# Nanobody replacements against a stress-response A/B barrel protein

The target is a stress-response A/B barrel domain-containing protein from Gammaproteobacteria.

Target sequence: MFKRIVLLKSPDAAAVSTLLQELHAFPGQVPGLVAVEVIADSGERSLGFDQGFILTFTDESVLPGWREHPLHAGFRPRLRALCQMLIFDYPHPAPAHQKEDHYAYV

Starting nanobody, numbered sequentially along the chain: QVQLVESGGGLVQSGDSLRLSCTASGRTSSIALFGWYRQAPGKRRELVADINSFGFIDYADSVKGRFTISRDNTKDTVYLQMNSLKPEDTAVYYCNALVGDGWTYYWGKGTQVTVSS

Folding the sequences together gives this model.
């Protein structure tokens, strides 16, 4: 699996919330997109990035097709119109970090 | 209902600077996203930079640190300051506006930028 976390900052939280509901229809229409999770911050440490979403793909090779997909092409500009975005991508499960072994002990 | 007119293109040498301008006319009060795309011969049109009505900016990785987008809402104008130009920046540059009412795109006719080595 491959995951994309998108965190959003906007002065118009209601408009962002409405736009994010469209993502629920994307699984099953976008090849290799298996899940969507819409998230909202429940704390006070988000630096104004208080809404977002998580996309789960079958693997990283799906991303070029997602980038060019008509649903993405219609969605991204409206999101950009409303938001500053932080994007964090990772393989799931995450690959092992050899540096963590050095940190644990000698 | 929105017309976009670009200016500032031309022929320059590598390392030179250019400033593009794009002025919107008509029903401009709801331009939600204003920006620049470019298309080189044999390539797809690609985003260069955009700026929304809140001042949030996005740049293509290939232009970060060299190009600066800005917006003057009193003149309905977007600018692209292009510094340290390279031959690979040679393209037709298109102004683009997204109007929030109905999410309609408008495009300018484009302005040619040519960077010789």
């Amino acid at each position: 699996m491959f995951k994309r976390i998108v965190l959003l900052k906007s002065p118009d939280a209601a408009a962002v919330s409405t736009l994010l509901q469209e993502l629920h229809a994307f699984p099953g229409q976008v090849p290799g997109l298996v899940a969507v999770e819409v998230i909202a911050d429940s704390g006070e440490r988000s630096l104004g990035f208080d809404q977002g979403f998580i996309l789960t793909f079958t693997d990283e090779s799906v991303l070029p097709g997602w980038r060019e997909h008509p649903l993405h092409a219609g969605f991204r500009p409206r999101l950009r119109a409303l938001c500053q975005m932080l994007i964090f991508d990772y393989p799931h499960p995450a690959p092992a970090h050899q540096k963590e072994d050095h940190y644990a002990y000698v | 209902q929105v017309q976009l007119v670009e200016s500032g293109g031309g022929l320059v040498q590598s390392g030179d600077s250019l400033r593009l301008s794009c002025t919107a006319s008509g029903r401009t009060s709801s331009i939600a996203l204003f920006g620049w795309y470019r298309q080189a011969p044999g390539k797809r049109r690609e985003l260069v930079a955009d700026i929304n009505s809140f001042g949030f900016i996005d740049y293509a990785d290939s232009v970060k640190g060299r190009f600066t987008i800005s917006r003057d809402n009193t003149k309905d104008t977007v600018y692209l300051q292009m510094n340290s130009l390279k031959p690979e920046d040679t393209a037709v540059y298109y102004c683009n506006a997204l109007v929030g009412d109905g999410w309609t795109y408008y495009w300018g006719k484009g302005t040619q930028v040519t960077v010789s080595s």

All structures and outcomes here come from computational prediction, and none is measured in an experiment.

## D50L+F54K

With these two CDR2 replacements, the modelled interface deteriorates sharply from the starting design. Originally, the binder's D50 forms a salt bridge with target R80, and F54 rests against target P11 and L82. The mutant has no reliable predicted pose. Removing a charge pair and putting lysine on a nonpolar patch could both be costly, but their effects cannot be separated.

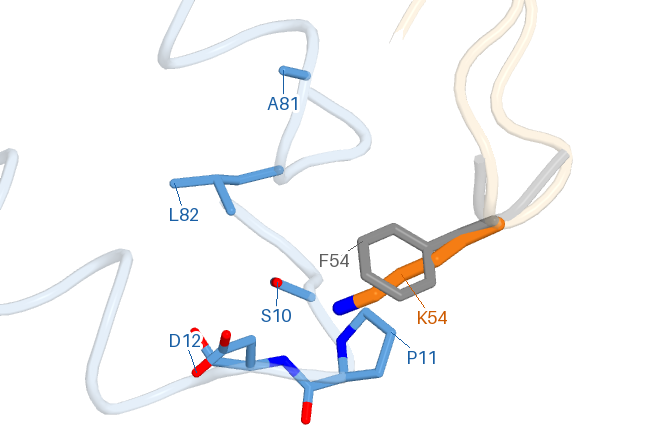
F54K laid onto the starting pose, with the old side chain gray, the new one orange, and target residues including P11 and L82 blue. In every panel, a dashed line is a polar contact in that particular model; the discussion ignores those that don't recur across predictions.

## N52V

This CDR2 replacement is expected to hurt badly. N52 hydrogen-bonds to the target backbone at R80 and A81 and lies against A81, whereas the mutant cannot be placed with confidence. Valine is similar in size but has no polar side-chain group, so the lost hydrogen bonds are the likely cause.

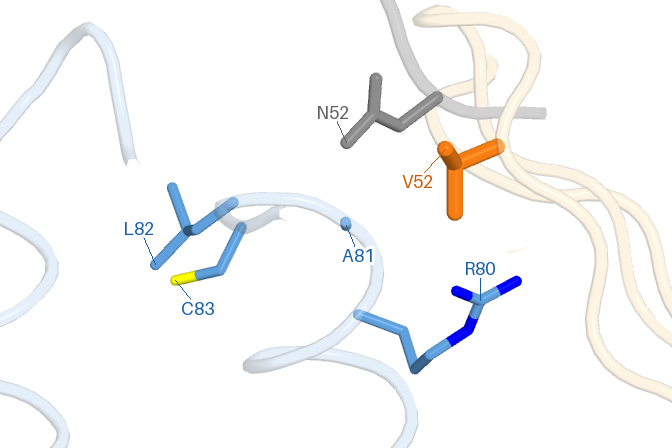
N52V beside target R80, A81, L82 and C83.

## F54M

Computed binding goes up, making this mutant the running best. Methionine keeps the contact with target P11 but touches C83 instead of L82. Elsewhere, binder L33 gains target P77 and W103 gains L82, while N52 loses its packing against A81 and F56 against C83. A flexible nonpolar chain may let the neighbouring residues settle better than a rigid ring does.

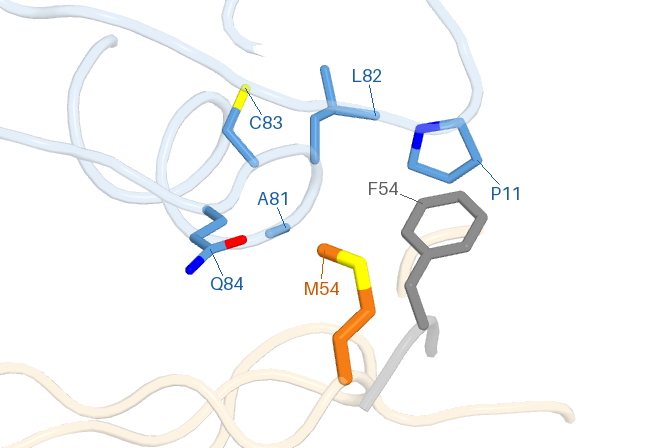
F54M with target P11, L82 and C83.

## G100R

The modelled interface improves with this CDR3 replacement, which joins the running best. Glycine makes no lasting contact, but arginine forms a salt bridge with D12 in a target loop and leans against L82. Its long, positively charged side chain appears to reach an acidic partner that glycine cannot use.

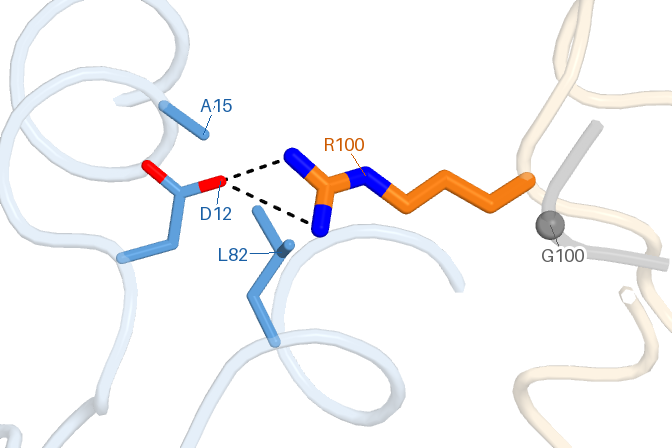
G100R near target D12, A15 and L82.

## F56W

Computed binding goes down, so CDR2 keeps F56. Both residues make a backbone hydrogen bond to target R80 and sit against Q84 on a target strand, and the mutant adds contact between binder M54 and target L82. The contacts do not explain the decline.

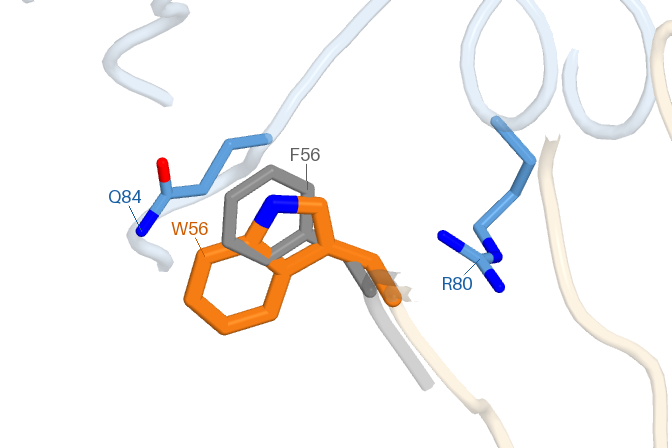
F56W beside target R80 and Q84.

## N52F

The modelled interface deteriorates greatly. In the running best, N52 hydrogen-bonds to the target backbone at R80 and C83; phenylalanine instead presses against P77 and R80. Binder M54 and F56 gain contacts, but L33 loses P77 and R80, and D50 loses a salt bridge with R76. As with valine, the hydrogen-bonding group is gone, and the ring probably also displaces its neighbours.

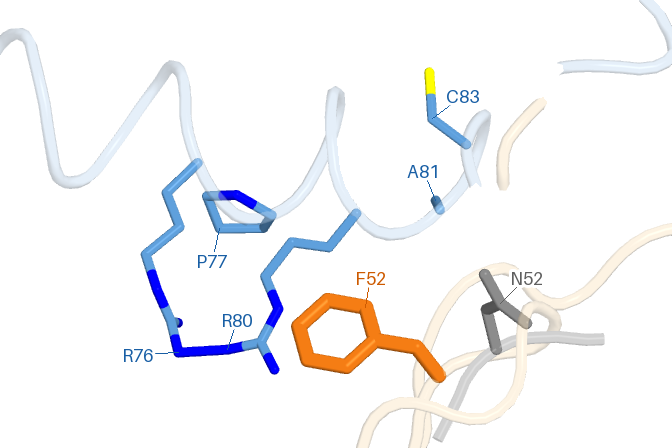
N52F among target P77, R80, A81 and C83.

## W103F

A smaller ring at this CDR3 position is expected to hurt. Tryptophan spans R78, A81 and L82 on the target helix, while phenylalanine reaches only R78. Binder R100 also loses L82 and D58 loses its packing against R80, although M54 picks up L82. This stretch of helix seems to need the broader ring.

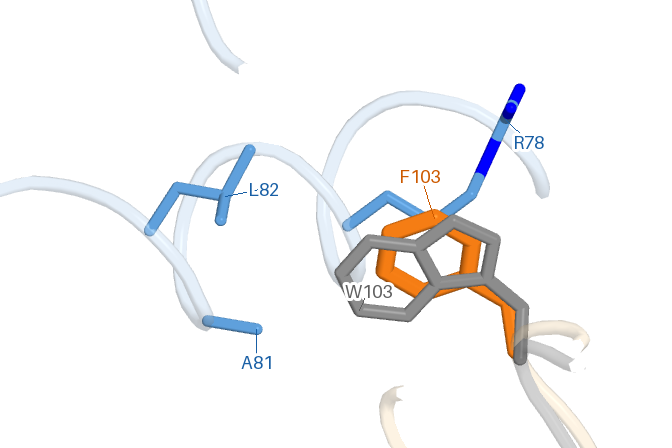
W103F against target R78, A81 and L82.

## D50A

Computed binding falls. In the running best, D50 pairs with both R76 and R80 of the target, whereas alanine only grazes R80. Binder D58 forms a new salt bridge with R80, but F56 loses its backbone hydrogen bond to it. The neighbouring acid apparently cannot make up for the missing charge at position 50.

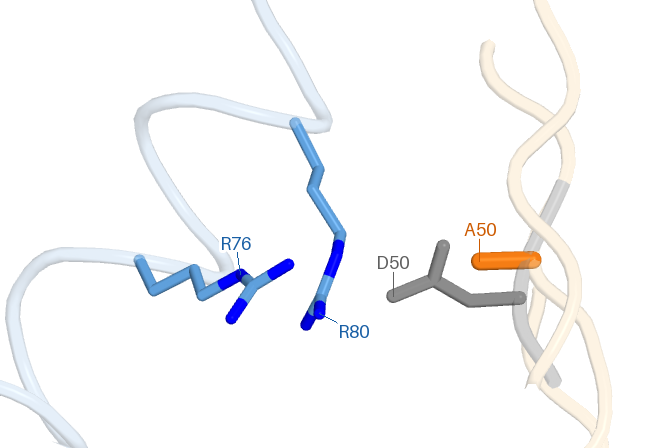
D50A facing target R76 and R80.

## I57T

This CDR2 replacement is expected to help and is carried forward. Isoleucine and threonine both make only glancing contact with target R80, so the contacts leave the gain unexplained. A smaller, more polar residue might suit the binder's own surface here.

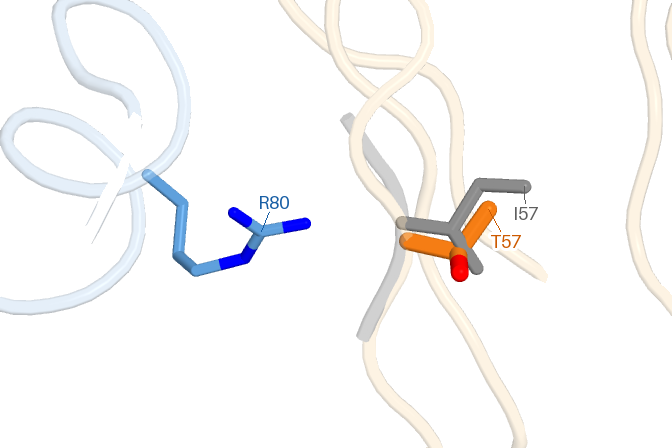
I57T near target R80.

## M54F+T57I

Restoring both starting residues makes the modelled interface deteriorate markedly. Position 54 keeps target P11 and trades C83 for L82, binder F56 regains C83, and position 57 still just brushes R80. The outcome agrees with the earlier separate gains from M54 and T57, though it does not show how much each reversal costs.

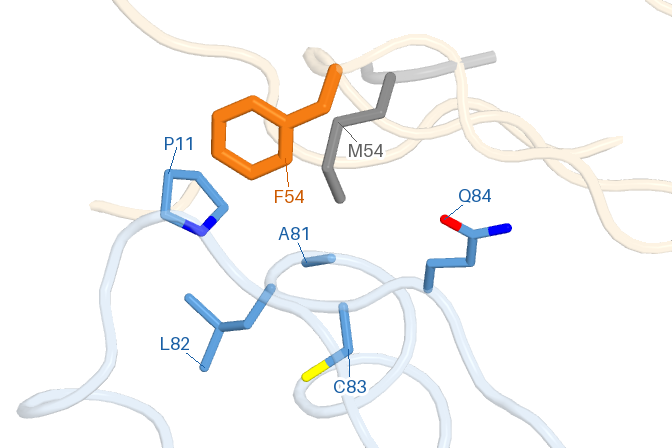
M54F with target P11, L82 and C83.

## A32G

Computed binding is essentially unchanged by this CDR1 replacement, and the running best keeps A32. Alanine and glycine both lie at the fringe of target A81, which suggests that the methyl group contributes little.

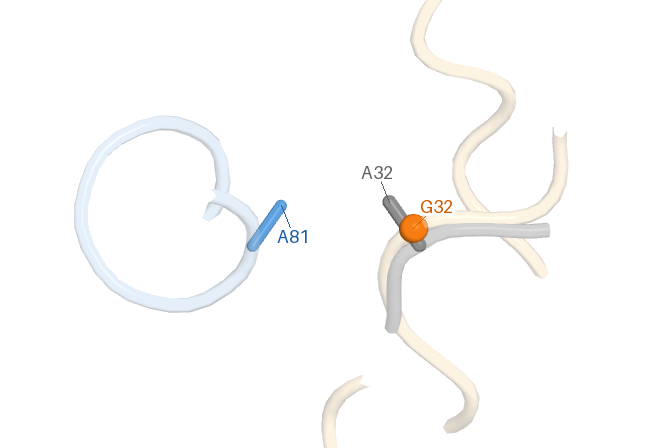
A32G beside target A81.

## R100E

Reversing this charge is expected to hurt. The binder's salt bridge with target D12 disappears, and glutamate finds no stable partner. An acid cannot pair with D12 and may be repelled by it.

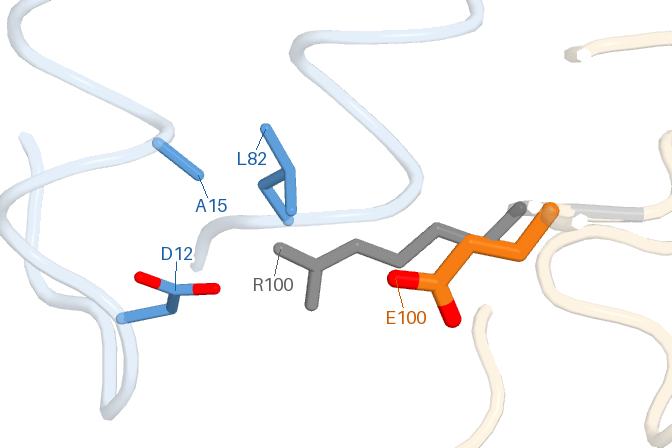
R100E near target D12, A15 and L82.

## F56Y

The modelled interface holds about level, so F56 stays. Tyrosine preserves the backbone hydrogen bond to target R80 and the packing against Q84, and adds a hydrogen bond to Q84. That bond may only repay the cost of taking polar groups out of water.

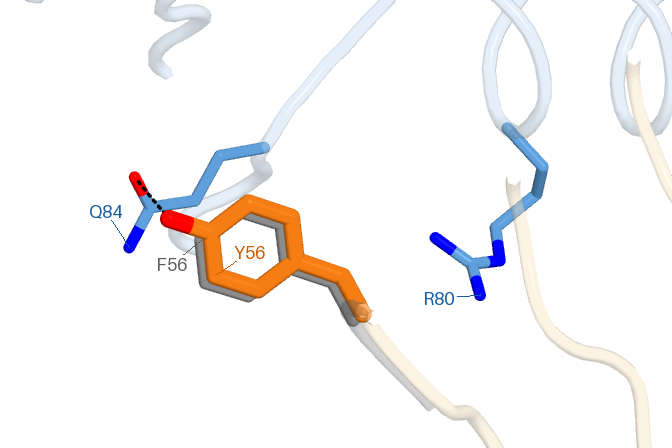
F56Y beside target R80 and Q84.

## L33R+T57N

Computed binding drops steeply with these replacements in CDR1 and CDR2. L33 nestles against target P77, R80 and A81; arginine keeps P77 and A81 but loses R80. N57, like threonine, hardly meets R80. A positive charge near the target's arginines is a plausible liability, but neither replacement is tested alone.

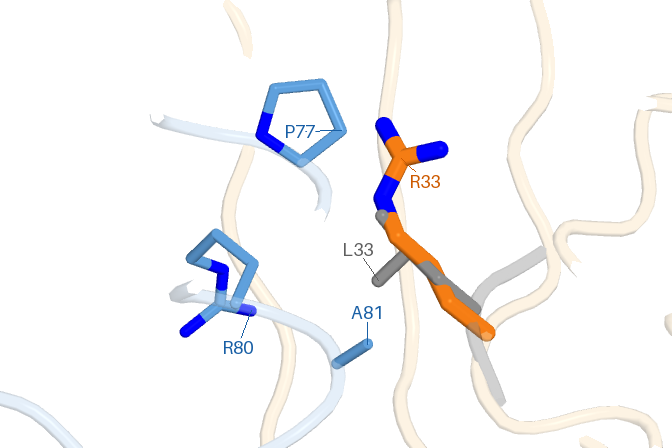
L33R against target P77, R80 and A81.

## L33V

This replacement is expected to hurt severely. Valine retains target A81 but loses P77 and R80, and binder W103 loses contact with L82. Being nonpolar is apparently not enough: position 33 seems to need leucine's reach and shape to cover this face of the helix.

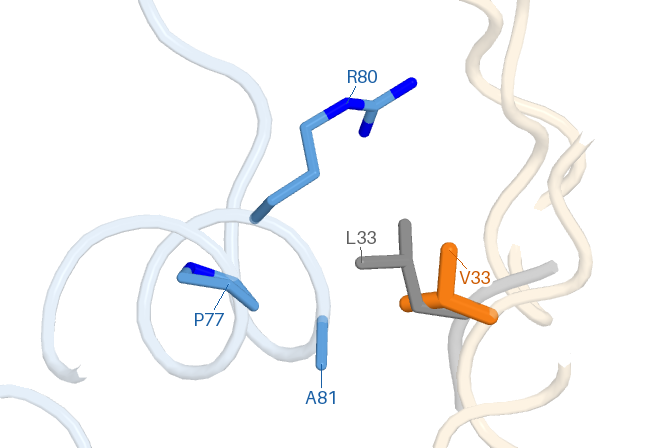
L33V against target P77, R80 and A81.

## R100N

The modelled interface deteriorates. Asparagine gives up the salt bridge with target D12 and makes no persistent contact of its own. Since neutral glycine and asparagine both trail arginine, as does glutamate, the long positive side chain probably brings a benefit beyond avoiding repulsion.

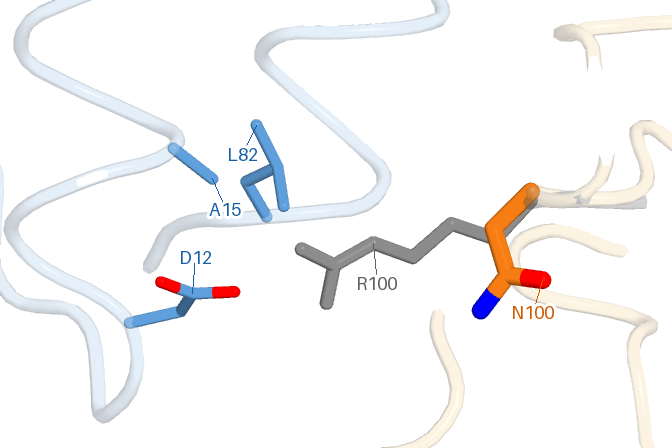
R100N near target D12, A15 and L82.

## T28V+Y105E

Computed binding goes up, and both replacements enter the running best. Position 28 in CDR1 has no consistent target contact before or after. In CDR3, Y105 lies against target P77, a contact that glutamate gives up without gaining another. Added negative charge might suit the arginine-rich helix, but the contacts do not explain the gain, and neither replacement can be credited alone.

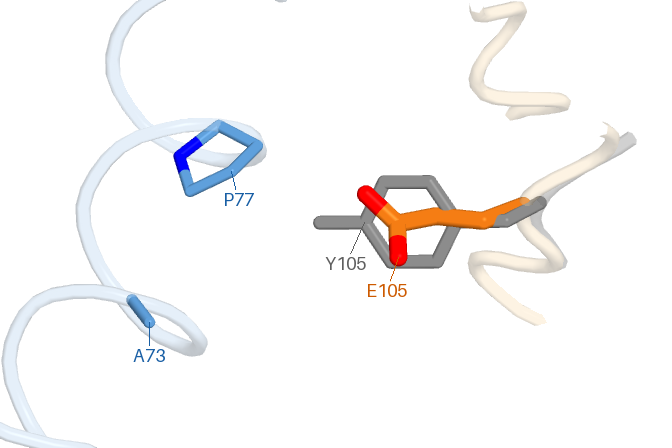
Y105E near target A73 and P77.

## The overall best design

The best design carries T28V+F54M+I57T+G100R+Y105E. Its interface is confidently modelled, and its predicted binding is far better than that of the starting nanobody.

Final sequence: QVQLVESGGGLVQSGDSLRLSCTASGRVSSIALFGWYRQAPGKRRELVADINSMGFTDYADSVKGRFTISRDNTKDTVYLQMNSLKPEDTAVYYCNALVRDGWTEYWGKGTQVTVSS

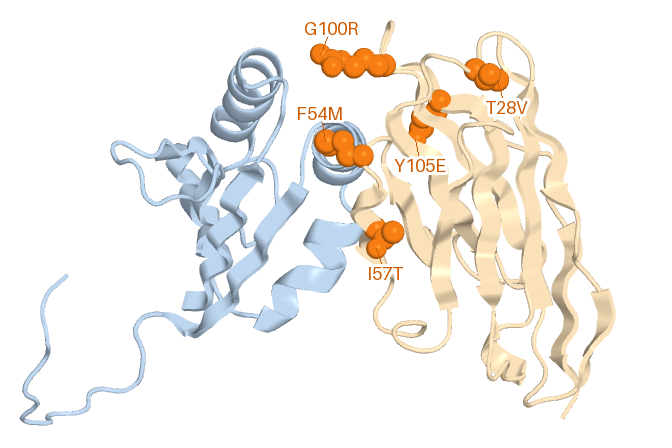
The whole final complex, with the target pale blue, the binder pale orange and the side chains that differ from the start as orange spheres.

## What this target wants from a binder

The predictions favor a binder that covers the target helix from R76 to L82 with well-fitted nonpolar side chains. Leucine at binder position 33 covers P77, R80 and A81, and tryptophan at 103 covers R78, A81 and L82. Binder L98 also meets P77 and R78, though it is never varied.

Around that core, the models prefer complementary polar groups: an acid at 50 for target R76 and R80, asparagine at 52 for the backbone of R80 and C83, and arginine at 100 for D12. The final model also pairs binder D58 with R76 and framework R44 with target E68, both untested by replacement.

Methionine at 54 suits the target's P11 and C83, and either phenylalanine or tyrosine at 56 suits Q84. Threonine at 57 is favored, as are V28 and E105 together, for reasons the contacts do not reveal.

The predictions argue against shrinking L33 or W103, putting a nonpolar residue at 52, removing the charge at 50 or 100, returning to phenylalanine at 54, or enlarging position 56 to tryptophan.